# Fitting a nanobody to ribosomal RNA small subunit methyltransferase E

A phenylalanine on a strand, flanked by a glutamate and a proline and followed by a loop rich in charged residues, marks this site on the target, ribosomal RNA small subunit methyltransferase E from Cytophagales.

Target sequence: MNIFYEPDIKNTLKLSEEESRHAIKVLRLTAGDLLYVVDGKGGYFKTQVSNAHEKRCELRILEEFPEFGKRDFYIHIAIAPTKNLDRIEWMVEKCVEIGVDEISFLQSRYSERKEIKIARIEKIAIGAMKQSLKAFLPKLNEMVRFEQFLKSDDFSGVQKFIAHLEESERKLLQHEIKTKEKYCILIGPEGDFSKEEISQAIASGFNPVSLGESRLRTETAGIVACHTLNLVNQ

Starting nanobody (VHH): QVQLQESGGGLVQAGGSLRLSCAASAAISSFDYMGWYRQAPGKERAAAAAAGSRGATWAADSVKGRFTISRDNAKNTVYLQMNSLKPEDTAVYYCAAIDRNRPLEFYWGQGTQVTVSS

The two are predicted to dock like this:
Amino acid sequence: MNIFYEPDIKNTLKLSEEESRHAIKVLRLTAGDLLYVVDGKGGYFKTQVSNAHEKRCELRILEEFPEFGKRDFYIHIAIAPTKNLDRIEWMVEKCVEIGVDEISFLQSRYSERKEIKIARIEKIAIGAMKQSLKAFLPKLNEMVRFEQFLKSDDFSGVQKFIAHLEESERKLLQHEIKTKEKYCILIGPEGDFSKEEISQAIASGFNPVSLGESRLRTETAGIVACHTLNLVNQ
Amino acid sequence: QVQLQESGGGLVQAGGSLRLSCAASAAISSFDYMGWYRQAPGKERAAAAAAGSRGATWAADSVKGRFTISRDNAKNTVYLQMNSLKPEDTAVYYCAAIDRNRPLEFYWGQGTQVTVSS
């Protein structure tokens, strides 16, 4: 089963060049064949090929299913990426598969990366969205310094968390959540956030939580946090 | 194999109300999407309202504030409450569903006529 992505399908009535080559050259679809399109904004479309052009495949919309898979909660994962881009791409792929609404990348004190190419991450997210039959593309934010992220005004009405291996209290994320709301959780690099960073986050209203007793790699912690937030909202 | 059966259509005066029901032959808890579509004379079929399995709902701008969709998983039924009806709401109303386990298979009812007289 193959899902295609076209963010402006209702206006363009065609696939991008890349998607057209996949549909026509690889899958050998012809005029009259059905294919399904997501617009990344909740639109799920049953379409029919009207012109099987390898670069400009034209479509007729047969059915529209708006707000497909819309949820009444919102998950924002903010992560300090590891030096290995493949691990971060894998985390993004799995978070999209599990269900995530927004991903941010943090430059923390112990971060090894100073830049991340959102265009490449977006391609991974689009692929994961199509593969998991979702219609909402997560919002992907460019890398920002940890301090700048904390100063954002976008946290109105957001339950804020920071994942931290604190020994004194084992407040598990799943026990600290009020369901059906907006969430943002900060995930640190392999060496964790610095004591100064944790103090700054707490001062900004982020609540320290544990993701369990096991030590987790950064990318695994991101996935576990994402999954925990999804499960408690079931 | 899943059958959807609409009921509750009929003739109503402008400003009146109707409640449509869509009964499913199987448990609707597995349906990630259930919705009401309508096809007015000379128009293409379009979505009016939809509900996900987890409580989120949506209504088209043309009916927002007047139409409310709800689900009753225990009764395997989806409802469309239609208030402040207008002649422009005259259409055949269809129930549609997408099963989580078969996400490219769409189930449709046969439709129920709603006629709003002025």
């Amino acid at each position: 089963m193959n899902i295609f992505y076209e963010p402006d399908i209702k206006n363009t009535l065609k696939l991008s060049e890349e998607e057209s080559r996949h549909a026509i050259k690889v899958l050998r679809l012809t005029a009259g064949d059905l294919l399904y399109v997501v617009d990344g904004k909740g639109g799920y479309f049953k379409t029919q090929v009207s012109n099987a052009h390898e670069k400009r495949c034209e479509l007729r919309i047969l059915e529209e299913f708006p707000e497909f898979g819309k949820r009444d909660f919102y998950i924002h994962i903010a992560i300090a990426p590891t030096k290995n881009l493949d691990r971060i791409e894998w985390m993004v792929e799995k978070c999209v598969e599990i269900g995530v609404d927004e991903i941010s990348f943090l430059q923390s004190r112990y971060s090894e990366r100073k830049e991340i190419k959102i265009a490449r991450i977006e391609k991974i997210a689009i692929g994961a969205m199509k593969q998991s039959l979702k219609a909402f593309l997560p919002k992907l934010n460019e890398m920002v310094r940890f301090e700048q992220f904390l100063k954002s005004d976008d946290f109105s009405g957001v339950q804020k968390f920071i994942a931290h291996l604190e020994e004194s209290e084992r407040k598990l994320l799943q026990h600290e959540i009020k369901t059906k709301e907006k969430y943002c959780i900060l995930i640190g690099p392999e060496g964790d956030f610095s004591k100064e960073e944790i103090s700054q986050a707490i001062a900004s209203g982020f609540n320290p939580v544990s993701l369990g007793e096991s030590r987790l790699r950064t990318e695994t912690a991101g996935i576990v946090a994402c999954h925990t937030l999804n499960l408690v909202n079931q | 194999q899943v059958q959807l059966q609409e009921s509750g259509g009929g003739l109503v005066q402008a400003g009146g109300s109707l409640r449509l029901s869509c009964a499913a032959s199987a448990a609707i808890s597995s349906f990630d999407y259930m919705g009401w579509y309508r096809q007015a004379p000379g128009k293409e079929r379009a979505a009016a309202a939809a509900a996900g399995s987890r409580g989120a709902t949506w209504a088209a701008d043309s009916v927002k504030g007047r139409f409310t969709i709800s689900r009753d998983n225990a009764k395997n039924t989806v409802y469309l409450q239609m208030n402040s009806l207008k002649p422009e709401d005259t259409a055949v109303y269809y129930c549609a569903a997408i099963d989580r386990n078969r996400p490219l298979e769409f189930y449709w009812g046969q439709g129920t006529q709603v006629t709003v007289s002025s």

Numbering runs sequentially along each chain and follows no antibody scheme. Nothing here is measured: structures and outcomes alike are computed predictions. Each variant makes replacements in the baseline, the best binder so far.

## 1. Tyr33Leu

Q: What happens when a CDR1 tyrosine becomes leucine?

A: The replacement is predicted to be severely damaging. Binder Tyr33 rests against target Phe65 and Phe68, whereas the leucine variant cannot be placed reliably. This aromatic patch may need something the smaller side chain lacks.

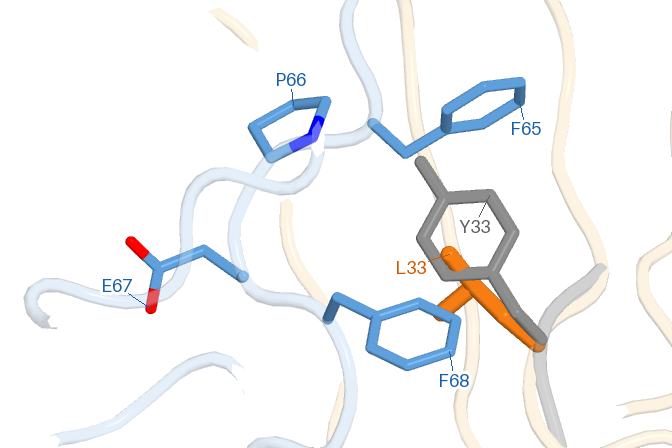
Tyr33Leu laid onto the baseline pose, with the old side chain gray, the new one orange, and target Phe65, Pro66, Glu67 and Phe68 blue. The close-ups each come from a single predicted structure, whose polar contacts are dashed; the text counts only contacts that most of the models share.

## 2. Leu104Phe

Q: How does phenylalanine compare with leucine in CDR3?

A: It is superior by the score and enters the baseline. The ring keeps leucine's contacts with target Met1 and Tyr36 and also reaches target Ile3, probably covering this hydrophobic patch more fully. Nearby, binder Phe106 gains contact with target Lys46.

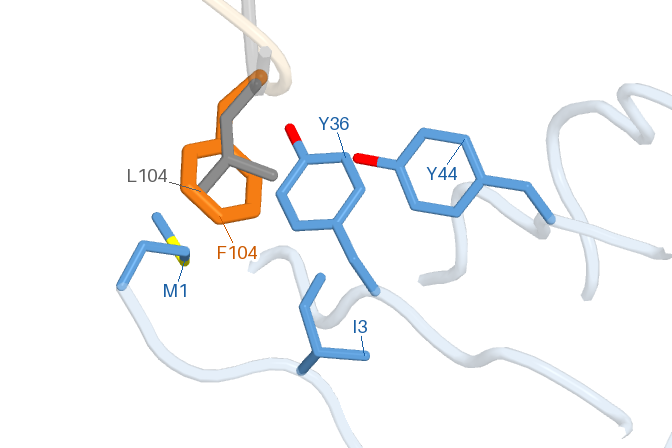
Leu104Phe beside target Met1, Ile3, Tyr36 and Tyr44.

## 3. Gly55Tyr/Pro103Arg

Q: What follows from placing tyrosine in CDR2 and arginine in CDR3?

A: The variant is inferior by the score and is dropped. Where glycine only grazes the target, tyrosine lies against its Arg71, Asp72 and Phe73. Arginine, however, loses proline's backbone hydrogen bond to target Tyr44 and its contact with target Leu133. That loss may outweigh the gains, but neither replacement is tested alone.

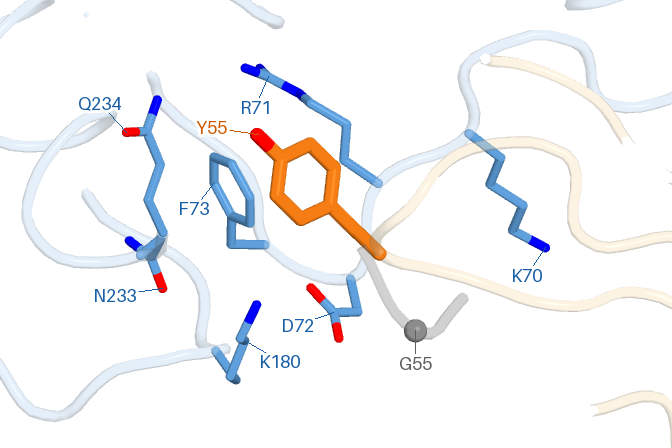
Gly55Tyr with target residues including Lys70, Arg71, Asp72 and Phe73.

## 4. Pro103Ala/Phe106Tyr

Q: How does CDR3 fare with a proline ring removed and a hydroxyl added?

A: The pair is predicted to be damaging, so the baseline stands. Alanine preserves proline's contacts. Tyrosine hydrogen-bonds to target Lys46 but gives up phenylalanine's packing against target Tyr36 and Tyr44. Lost aromatic packing or a more flexible loop could be responsible.

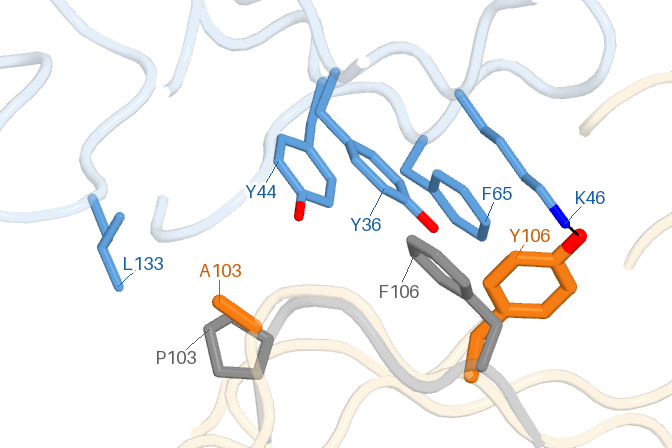
Pro103Ala/Phe106Tyr with target Tyr36, Tyr44, Lys46, Phe65 and Leu133.

## 5. Trp58Phe

Q: What does a smaller aromatic ring do in CDR2?

A: By the score it is inferior, and tryptophan stays. Both rings touch target Pro66 and Glu67, but binder Tyr33 loses contact with that proline. The larger ring may help seat the neighbouring interface.

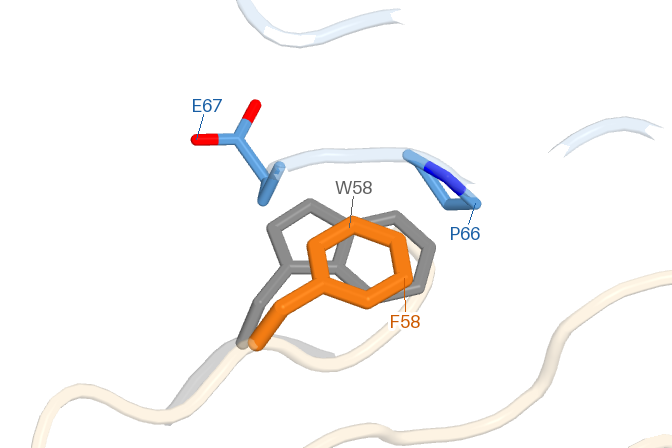
Trp58Phe beside target Pro66 and Glu67.

## 6. Asp32Ile/Gly52Ser

Q: What is the effect of isoleucine in CDR1 together with serine in CDR2?

A: The pair is predicted to be advantageous, and both are carried forward. Neither original residue makes a lasting target contact. Now isoleucine meets target Phe68, serine hydrogen-bonds to the backbone of target Lys70, and binder Tyr33 gains a hydrogen bond to the backbone of target Pro66. Both new side chains suit their partners chemically, so either or both could account for the gain.

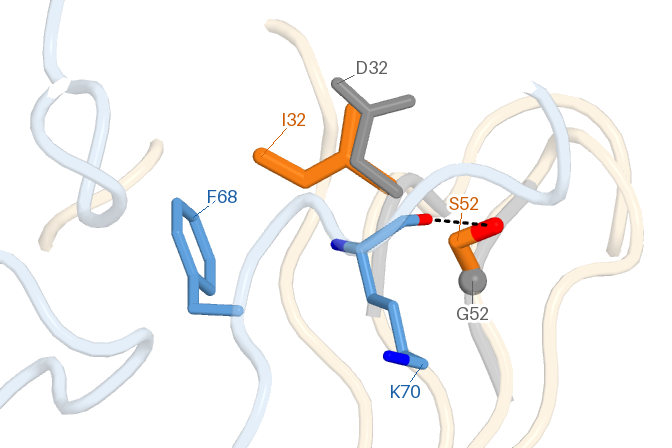
Asp32Ile/Gly52Ser with target Phe68 and Lys70.

## 7. Ile98Pro

Q: How does the design respond to another proline in CDR3?

A: The variant is far inferior by the score and is set aside. Isoleucine spans target Tyr44, Phe65 and Phe68, while proline reaches only the last. Binder Phe106 also loses target Tyr36 and Lys46, suggesting that proline's constrained backbone disturbs the loop.

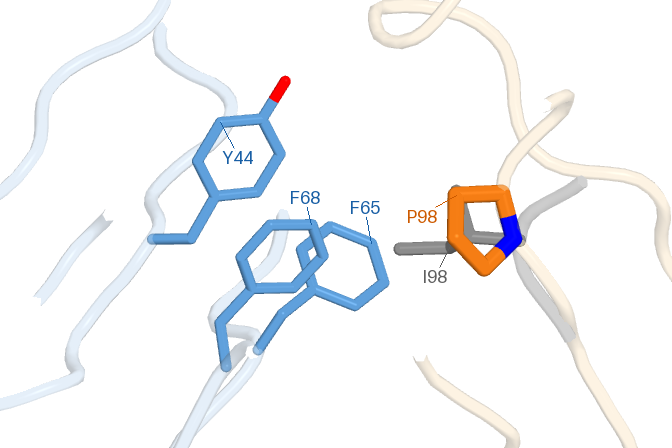
Ile98Pro among target Tyr44, Phe65 and Phe68.

## 8. Ala56Asp

Q: What comes of putting a negative charge in CDR2?

A: Severe damage is predicted, and alanine remains. Alanine sits against target Arg71 and Asp72. The new aspartate hydrogen-bonds to the backbone of target Asp72 but also brings the two negative charges close, and repulsion plausibly dominates. The hydrogen bond from binder Tyr33 to target Pro66 disappears too.

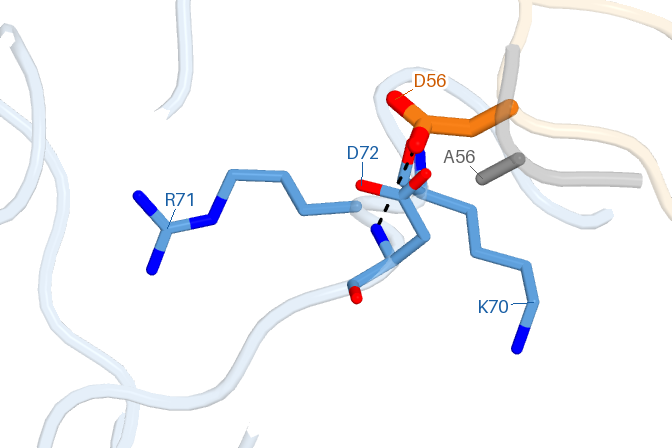
Ala56Asp beside target Lys70, Arg71 and Asp72.

## 9. Tyr33Ile

Q: How does isoleucine perform in place of the CDR1 tyrosine?

A: It is far inferior by the score, leaving the baseline unchanged. Isoleucine still touches target Phe65 and Phe68 but loses both the packing and the backbone hydrogen bond at target Pro66. Together with the leucine result, this suggests that hydrophobicity alone cannot substitute for tyrosine's ring and hydroxyl.

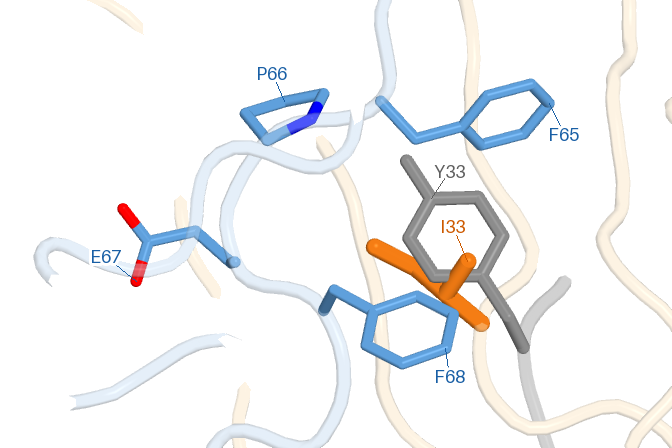
Tyr33Ile with target Phe65, Pro66, Glu67 and Phe68.

## 10. Ala56Gly/Phe104His

Q: What results from glycine in CDR2 combined with histidine in CDR3?

A: The pair is predicted to be tolerated, with no clear gain, and is not kept. Glycine trades alanine's packing on target Arg71 and Asp72 for a backbone-to-backbone hydrogen bond with target Lys70. Histidine retains target Met1 and Tyr36 but loses Ile3. The replacements may each be neutral or may offset one another.

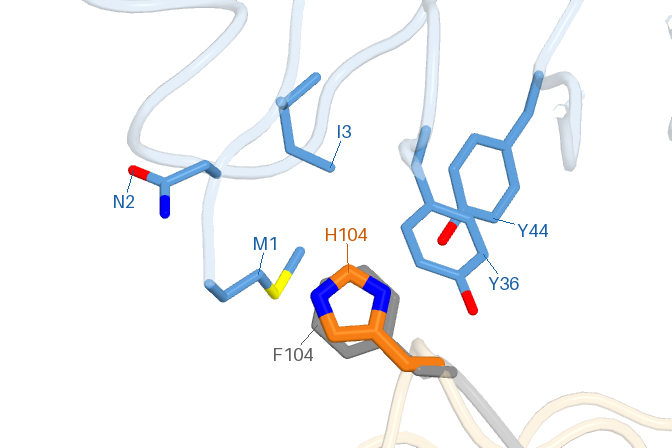
Phe104His with target residues including Met1, Ile3 and Tyr36.

## 11. Tyr33Leu/Gly55Tyr

Q: What if CDR1 gives up a tyrosine while CDR2 acquires one?

A: This is predicted to be severely damaging, and the baseline holds. No reliable pose emerges to compare with binder Tyr33's contacts at target Phe65, Pro66 and Phe68. Tyr33Leu alone behaves the same way in variant 1, making it the likely cause.

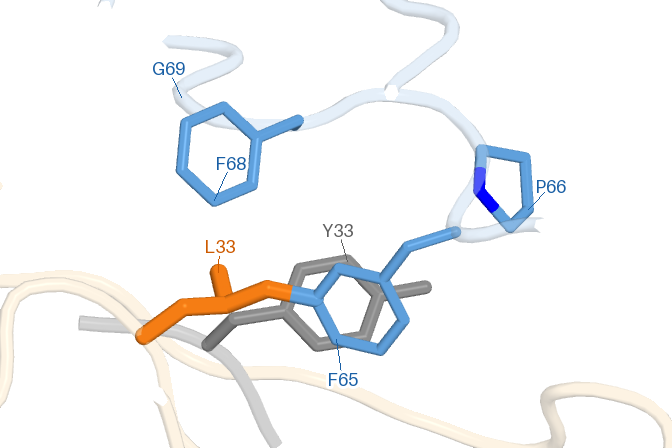
Tyr33Leu with target Phe65, Pro66, Phe68 and Gly69.

## 12. Ile32Leu

Q: What does moving a side-chain branch do in CDR1?

A: The variant is about level by the score, so isoleucine stays. Both isomers lean on target Phe68, a contact that seems insensitive to branching.

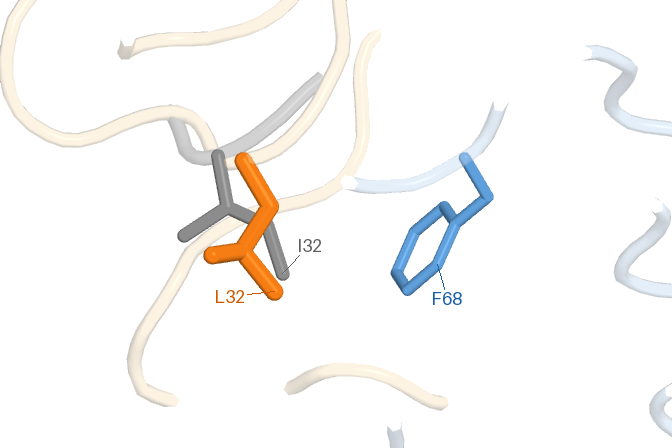
Ile32Leu beside target Phe68.

## 13. Ile32Val

Q: What happens when that side chain is shortened?

A: Valine is predicted to be tolerated, without enough change to displace isoleucine. It too reaches target Phe68, suggesting that a modest aliphatic group suffices. Binder Arg54 comes near the like-charged target Arg71, at no evident net cost.

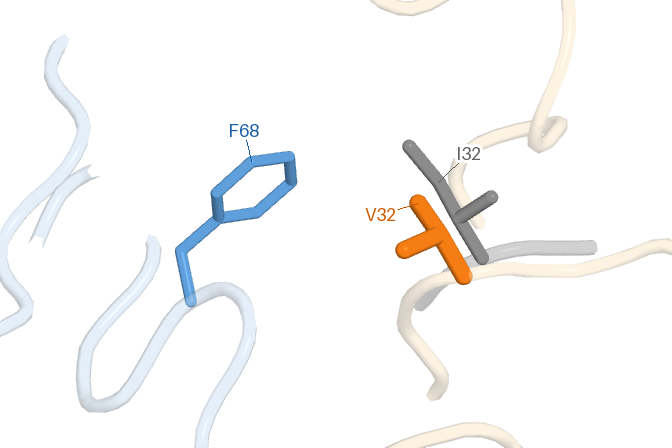
Ile32Val beside target Phe68.

## 14. Ser52Lys

Q: How does a long, positive side chain compare with the CDR2 serine?

A: By the score, lysine is far inferior and is discarded. It loses serine's hydrogen bond to the backbone of target Lys70 and merely brushes target Gly69, Lys70 and Arg71. Binder Ile98 and Phe106 also lose target Phe65 and Lys46, respectively. Lysine may be too long, or unwelcome beside positive residues.

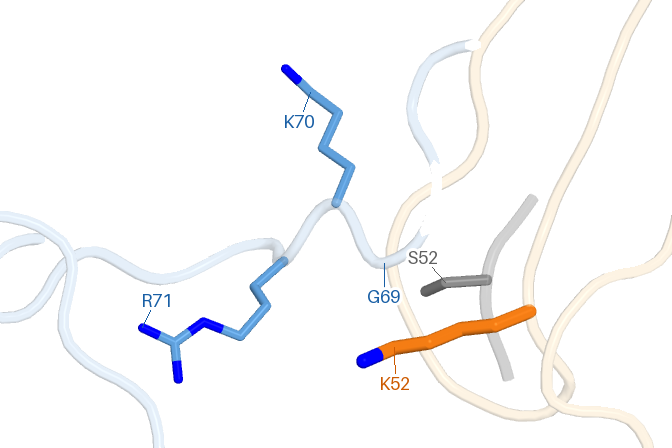
Ser52Lys with target Gly69, Lys70 and Arg71.

## 15. Arg54Gly

Q: What is the effect of removing an arginine side chain from CDR2?

A: The replacement is predicted to be advantageous and joins the baseline. Arginine only skims target Phe73, Lys180 and Gln234, and glycine scarcely meets target Asp72 and Lys180. The contacts do not explain the gain, though reduced charge repulsion or a freer backbone might.

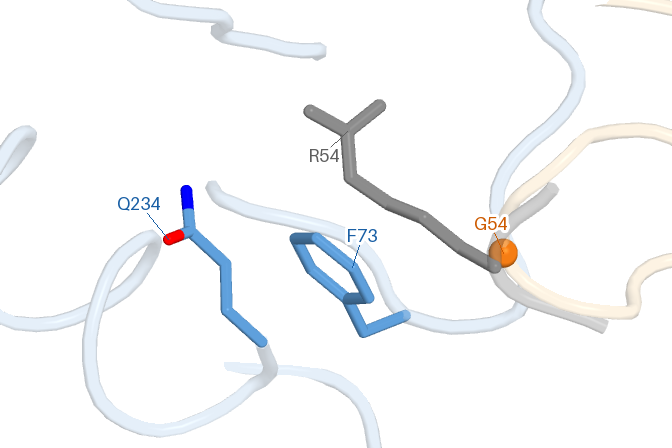
Arg54Gly with target Phe73 and Gln234.

## What this target wants

The best design carries Asp32Ile/Gly52Ser/Arg54Gly/Leu104Phe. It is far superior to the start by the score, and its interface is predicted with confidence.

Final sequence: QVQLQESGGGLVQAGGSLRLSCAASAAISSFIYMGWYRQAPGKERAAAAAASSGGATWAADSVKGRFTISRDNAKNTVYLQMNSLKPEDTAVYYCAAIDRNRPFEFYWGQGTQVTVSS

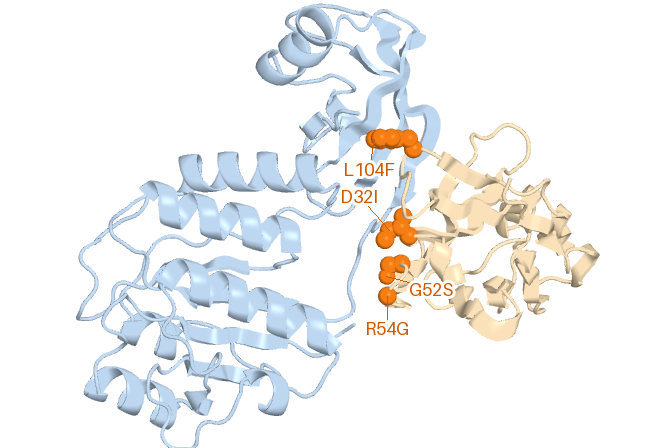
The final complex, with the target pale blue, the binder pale orange and side chains that differ from the start as orange spheres.

The predictions favor surrounding target Phe65 and its neighbours with binder Tyr33, Ile98 and Phe106, with Trp58 against target Pro66 and Pro103 beside target Tyr44. The binder's framework, never varied, adds packing from Tyr37, Ala47 and Trp108, and a salt bridge from Arg45 to target Glu63.

Around that core, they favor phenylalanine over leucine at binder position 104 and accept isoleucine, leucine or valine at 32. Small binder residues suit the charged target loop: serine at 52, glycine at 54 and alanine, or perhaps glycine, at 56. The predictions argue against giving the binder leucine or isoleucine at 33, lysine at 52, aspartate at 56, a smaller ring at 58 or proline at 98.